Engineer: The target is an NlpC/P60 domain-containing protein from Alphaproteobacteria.

Target sequence: MRREIVKRARAWLGTPYLAGASQRGVATDCAGLIEGLARELNLACPSRSCLSGGLLEAVQSVLLAGEHPFAGDVILLAQTPGGEPVHAGLMVSPDRFIHAHWTAGVVENRYGRWFQARTCGVFIWPETPQSTTPVLQEI

Starting minibinder sequence: SFEEMVKEMEEVIEKKMKFVKKNNADTSQFRSIGADMIDYIDDGDADKLLESFEKFLSAFQKAVKEVIKKKQ

A model of the two together, with the target as the first chain:
């Protein structure tokens, strides 16, 4: 499932930025990218509110909190370290993420020190297997 | 500071991108420039960020010329 999420996210690359939109290859914003992936893959879908102050609440209501970003996870980003979430992205590896940027559109960028410091949370799709150590083999 | 530089540059870029979009100019040339700027911000590389900002302004000037040419 995580590989399918990453593969689908890469199909959105090059989609132009437009606030309130969620159409692969046509137009999207940061929330619209996450909503569009959820819709296309039949995943738990966060709120349709784009760039609103409710982005964190929407993601928290349907996704599971995580500690470390793995491929396929959603990250929320602030403008400053410790700030309010204003942006969202999708992890494609530990070091890279895809997001809809208002200048570049949907692009894949390094997830380095600047973005790590501004990460408000990591969120896991309920439909993805949890990464666990082998010691936790049974319920 | 680097953070102040980033903030000022983003404000300029946002305003100019609004002009580009309002006038239906082609935005494809900004895609790679924007992607590079984001990576240079993450690197904290002020010199490369400034170089990419110059590329942005050059691309914007080309877009403005195309808009003016079409209105003639």
């Amino acid at each position: 499932m995580r590989r399918e999420i990453v593969k689908r996210a890469r199909a959105w690359l090059g989609t132009p930025y437009l606030a309130g939109a969620s159409q692969r290859g046509v137009a999207t914003d940061c929330a619209g990218l996450i909503e569009g992936l959820a819709r296309e893959l039949n995943l738990a879908c966060p709120s349709r509110s784009c760039l609103s102050g409710g982005l964190l609440e929407a993601v928290q209501s349907v996704l599971l909190a995580g500690e470390h970003p793995f491929a396929g996870d959603v990250i929320l980003l602030a403008q400053t370290p410790g700030g309010e979430p204003v942006h969202a992205g999708l992890m494609v590896s530990p070091d890279r993420f895809i997001h809809a940027h208002w200048t570049a559109g949907v692009v894949e960028n390094r997830y380095g020190r600047w973005f790590q410091a501004r990460t408000c949370g990591v969120f896991i799709w309920p439909e993805t297997p949890q990464s666990t150590t082998p010691v936790l083999q049974e319920i | 500071s680097f953070e102040e530089m980033v903030k000022e540059m983003e404000e300029v870029i946002e305003k100019k991108m609004k002009f580009v979009k309002k006038n239906n100019a082609d935005t494809s040339q900004f895609r790679s420039i924007g992607a590079d700027m984001i990576d240079y911000i993450d690197d904290g590389d002020a010199d490369k960020l400034l170089e990419s900002f110059e590329k942005f302004l050059s691309a914007f000037q080309k877009a403005v010329k195309e808009v003016i040419k079409k209105k003639q």

Analyst: All structures and outcomes here are computed predictions, and none is confirmed by experiment.

Engineer: The first trial makes K16R, R31Q and I38L in the binder. What happens?

Analyst: Predicted affinity is about the same, so the starting design remains the template. Originally, binder R31 lies against target G14 and A104, binder I38 meets target H101, N109 and F115, and K16 has no lasting contact. The variant cannot be placed reliably on the target, so its contacts offer no explanation.

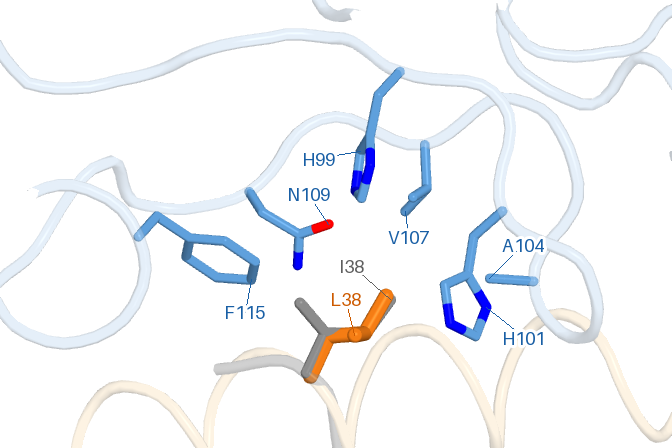
I38L is shown with target H99, H101, A104, V107, N109 and F115, with the old side chain gray, the new one orange and target residues blue. The close-ups each come from a single predicted structure, whose polar contacts are dashed; a bond that most other predictions lack is treated as absent in the text.

Engineer: What about D39N with D42L?

Analyst: The modelled interaction gets weaker, and both edits are dropped. On the template's second helix, D39 hydrogen-bonds to target N109 and the R110 backbone, while D42 bonds to the backbone of target G112, R113 and W114. The new pose is uncertain, but a leucine side chain cannot accept hydrogen bonds, which may account for part of the loss.

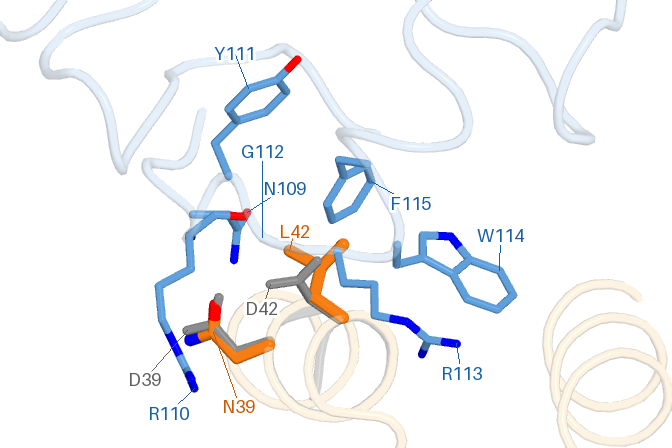
D42L and D39N are laid onto the earlier design's pose, beside target residues N109 through F115.

Engineer: How do K21Q, I38L and D42E fare together?

Analyst: Predicted affinity rises, and this becomes the template. On the binder's first helix, position 21 moves its hydrogen bond from the backbone of target W102 to that of Y17. Binder L38 keeps target H101 and N109 but leaves F115, and binder D39 loses its bond to N109. E42 retains the aspartate's backbone bonds and adds one to target F115. Its longer reach may suit that stretch of backbone, though no edit is isolated here.

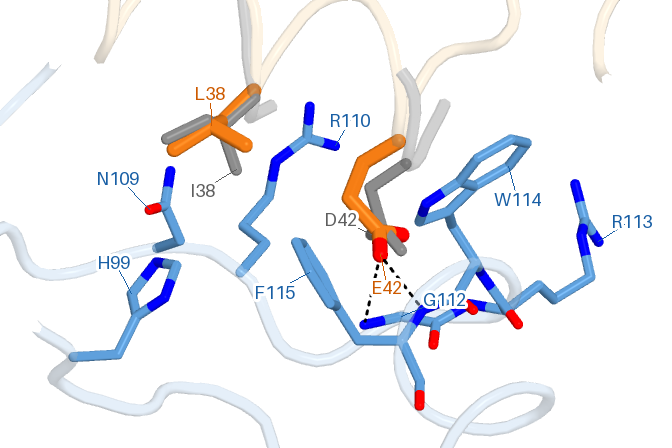
D42E and I38L are shown with target H99, N109, R110 and G112 through F115.

Engineer: What do V6I and I41T do?

Analyst: They are predicted to destabilize the complex, so the template stays. Both binder positions rest against target W114 before and after. Threonine offers that aromatic ring less nonpolar surface, and isoleucine may crowd it, but the unchanged contacts cannot tell us which matters.

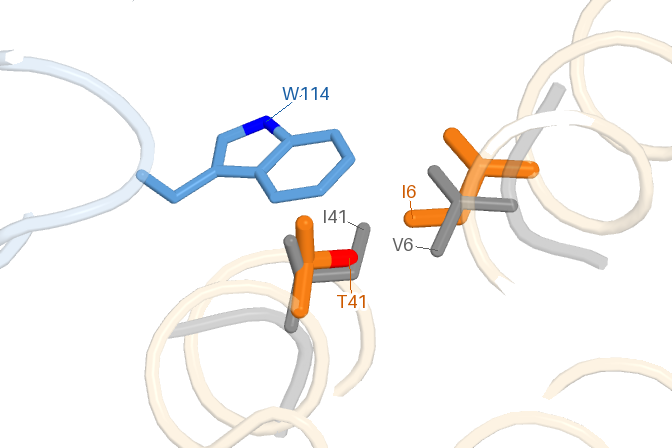
V6I and I41T appear beside target W114.

Engineer: And K7L with E14K?

Analyst: The modelled interaction gets stronger, and both are carried forward. Binder K7 has no steady partner, whereas L7 reaches the target loop at Q79 and T80. Position 14, also on the first helix, touches target W102 with either charge. The added leucine contact could help, as could a positive charge near the tryptophan ring.

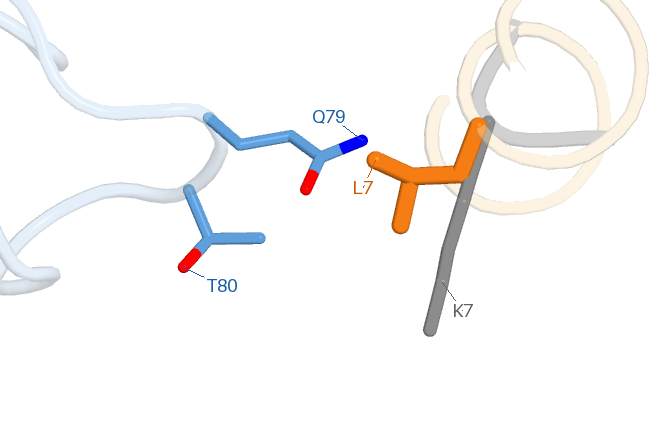
K7L is drawn with target Q79 and T80.

Engineer: What comes of A25V and R31Q?

Analyst: Predicted affinity is higher, so both enter the template. Binder position 25 sits in a loop and has no regular target contact in either form. Where R31 leans on target G14 and A104, Q31 hydrogen-bonds to both backbones and still touches A104. Binder I13 also gains contact with target T103. The glutamine amide plausibly suits these loop backbones, but valine's share is unknown, and R31Q brings no net gain in the first trial's combination.

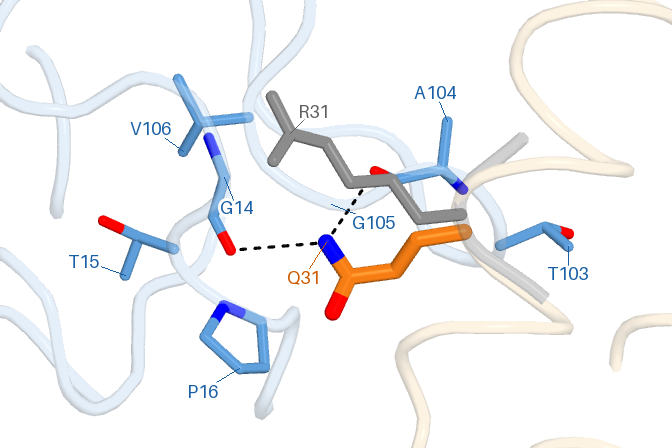
R31Q is shown with target G14 through P16 and T103 through V106.

Engineer: How does L38M with E42D compare?

Analyst: It is far inferior by the score, and the template keeps L38 and E42. Methionine adds target H99 and F115 to the leucine's partners, and binder D39 regains its bond to target N109. D42 keeps the backbone bonds to target G112, R113 and W114, but touches F115 instead of R110. These contacts don't explain so large a drop. Methionine's flexibility or aspartate's shorter reach might be responsible.

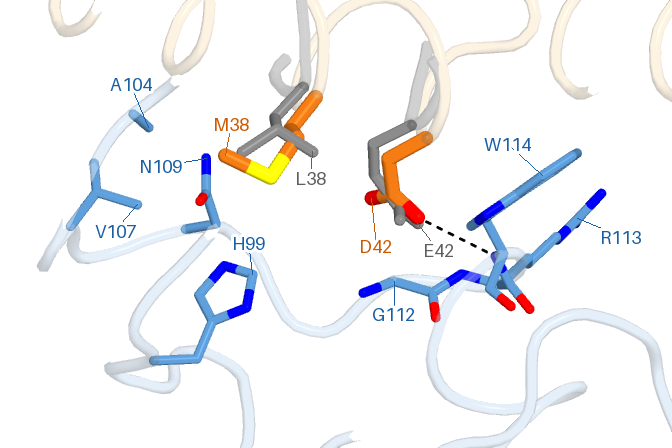
E42D and L38M appear with target H99, A104, V107, N109 and G112 through W114.

Engineer: What does I13S do alone?

Analyst: It is predicted to stabilize the complex and joins the template. On the first helix, I13 sits against target T103, which serine only grazes. Meanwhile, binder E10 gains a hydrogen bond to target H101. The smaller side chain may let the helix settle so that this bond can form, which would make giving up a contact worthwhile.

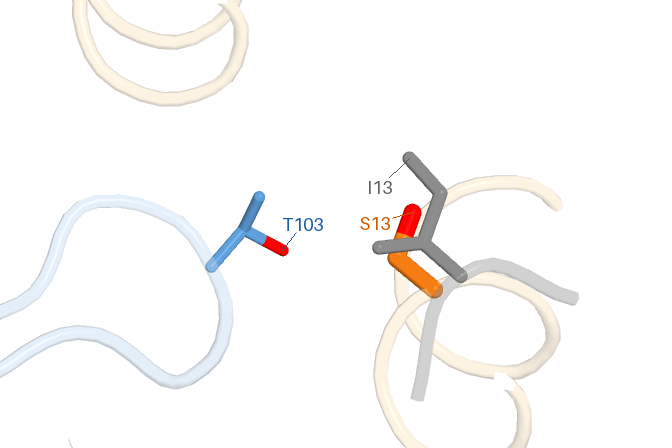
I13S is shown next to target T103.

Engineer: And L38E?

Analyst: Predicted affinity falls sharply, so leucine stays. Glutamate still meets target H101 and N109 and even hydrogen-bonds to H101, but binder E10 loses its own bond to that histidine. A likely cost is drawing a charged group out of water into a partly nonpolar site, where it may also compete with E10.

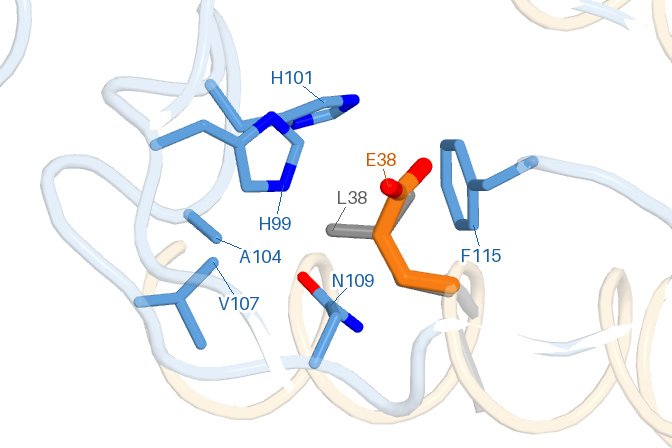
L38E is drawn among target H99, H101, A104, V107, N109 and F115.

Engineer: What is the effect of S1G?

Analyst: The modelled interaction is essentially unchanged, and the template keeps serine. Neither residue, at the very start of the binder chain, holds a contact with the target.

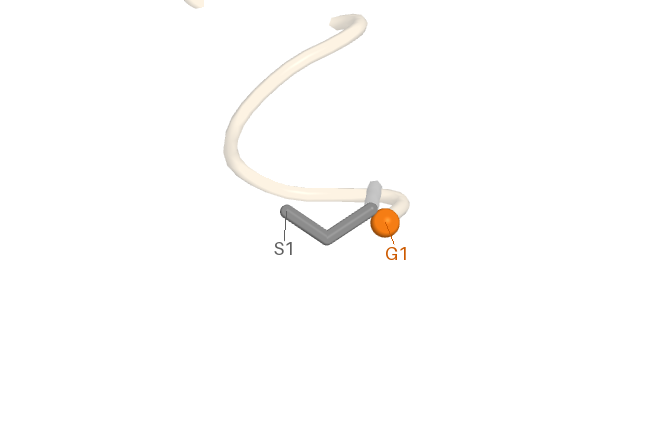
S1G is shown with no target residue near enough to draw.

Engineer: What about F30Y, Q61E and K71N?

Analyst: Predicted affinity holds about level, and none is kept. On the second helix, position 30 only brushes target T103, with or without the added hydroxyl. Positions 61 and 71, on the third helix, have no consistent target partner before or after.

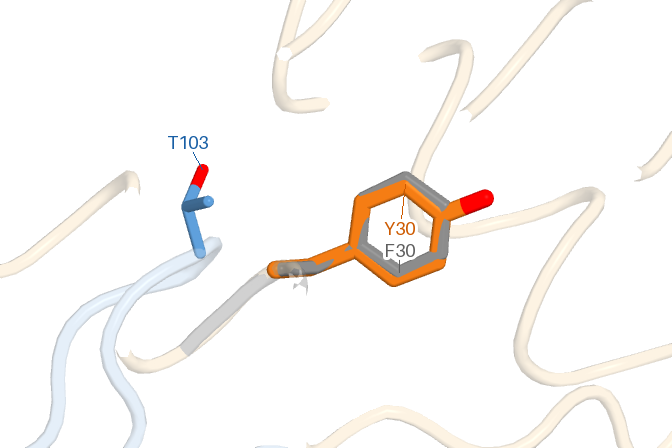
F30Y appears beside target T103.

Engineer: How do Q31A and D43E turn out?

Analyst: Predicted affinity is lower, so the template stands. A31 still touches target A104, but lacks the amide that bonds to the G14 and A104 backbones. E43 loses the salt bridge that D43 makes with target R110, and binder D39 loses its backbone hydrogen bond with R110 too. Either site could explain the decline. Keeping a charge evidently does not guarantee keeping its salt bridge.

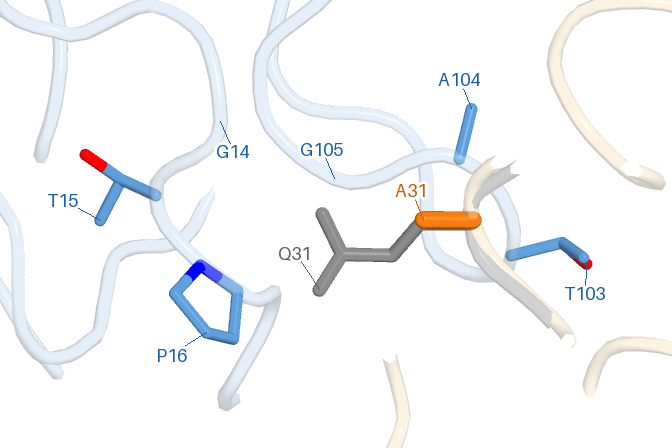
Q31A is shown with target G14 through P16 and T103 through G105.

Engineer: What happens with S52A?

Analyst: It roughly ties by the score and is not adopted. This third-helix position makes no steady target contact as serine or alanine, so the hydroxyl appears to matter little to the interface.

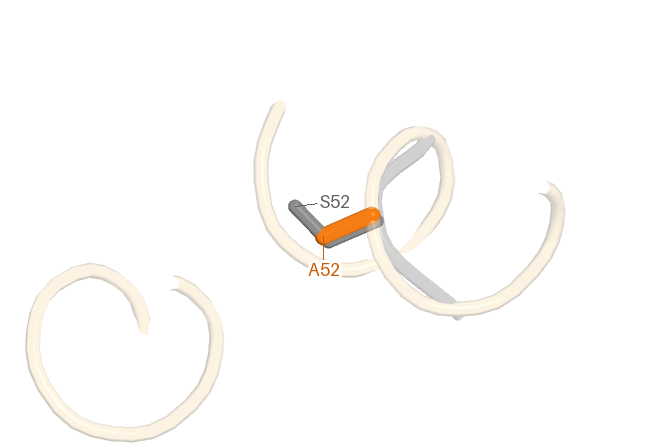
S52A is drawn without target residues, as none lies close enough.

Engineer: And E11K with L57E?

Analyst: Predicted affinity hardly moves, leaving the template as it is. E11K reverses a charge on the first helix and L57E adds one on the third, but neither position engages the target persistently in either design.

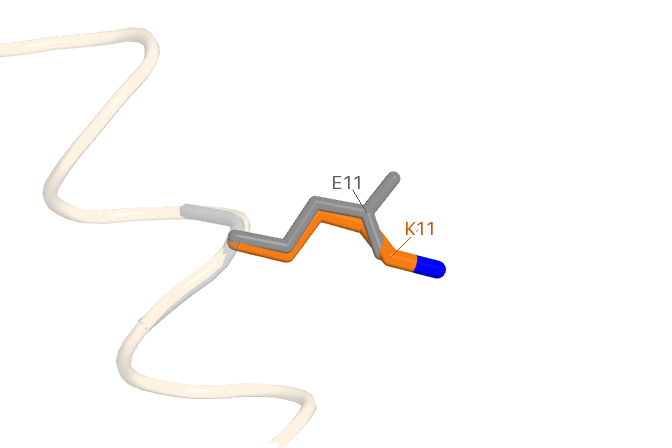
E11K is shown with no target residue in drawing range.

Engineer: What do Q21K and F30P give?

Analyst: The modelled interaction gets much weaker, and both are discarded. K21 stays against target L18 but loses the glutamine's bond to the Y17 backbone. P30, like phenylalanine, only skims target T103, yet proline lacks the backbone hydrogen a helix normally uses and may distort it.

Other contacts shift as well. Binder E10 loses its bond to target H101, and Q31 its bond to target G14. Binder M17 moves from target T103 to W102, S13 settles against T103, and D39 bonds to target N109. That suggests a broader rearrangement, which cannot be assigned to one edit.

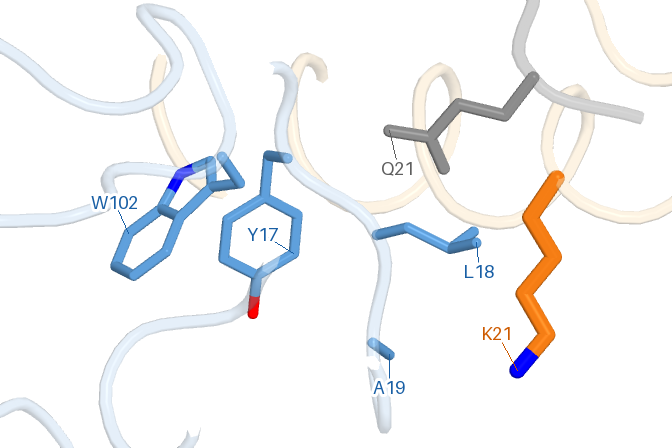
Q21K appears with target Y17, L18, A19 and W102.

Engineer: How about L7K, E10D and S52A?

Analyst: Predicted affinity is about unchanged, so the template is retained. Lysine at binder position 7 touches target Q79, as leucine does. D10 lies against target W102 in place of E10's bond to H101, and position 52 still has no steady partner. Unless the edits offset each other, neither L7 nor the E10 bond seems essential.

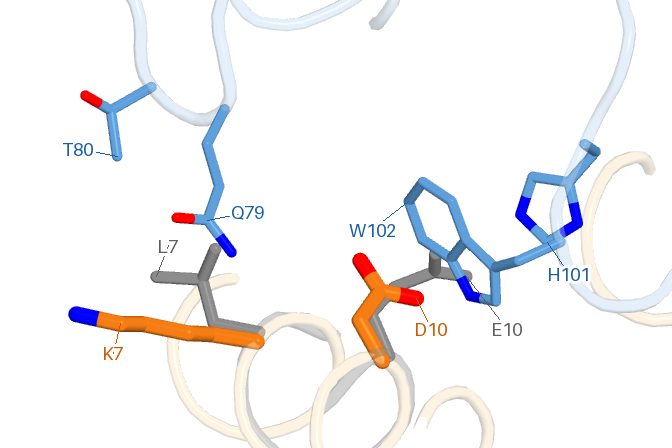
E10D and L7K are shown with target Q79, T80, H101 and W102.

Engineer: Which design comes out best overall?

Analyst: The template established by I13S, whose predicted affinity is far higher than the starting design's and whose interface is modelled with confidence. It carries K7L, I13S, E14K, K21Q, A25V, R31Q, I38L and D42E.

Final sequence: SFEEMVLEMEEVSKKKMKFVQKNNVDTSQFQSIGADMLDYIEDGDADKLLESFEKFLSAFQKAVKEVIKKKQ

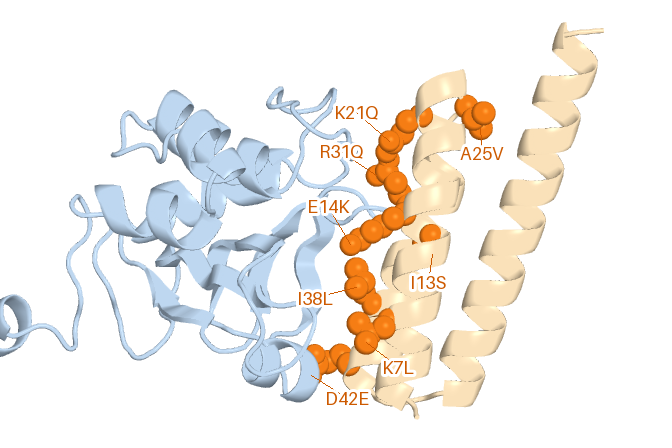
The whole final complex is shown with the target pale blue, the binder pale orange and the side chains that differ from the start as orange spheres.

Engineer: So what does this target want from a binder?

Analyst: The predictions favor polar side chains that reach its backbone. Binder E42 bonds along target G112 through F115, Q31 to target G14 and A104, and Q21 to target Y17, while D43 pairs with the side chain of target R110. These preferences come from combined edits, so their individual weights are uncertain.

They also favor cover for the target's tryptophans. Binder F2, V6 and I41 give W114 nonpolar neighbours, joined by E3, which also forms a salt bridge with target R118. Binder K14 and K18 lie against target W102, and nearby M17 and F56 meet target T103.

The clearest evidence, from single edits, favors small serine over isoleucine at binder position 13, and leucine over glutamate at 38, against target H101 and N109. Besides that acid at 38, the predictions argue against the pairs L38M with E42D and Q21K with F30P most strongly, and also D39N with D42L, V6I with I41T, and Q31A with D43E. Trials confined to positions with little or no target contact leave predicted affinity about where it is.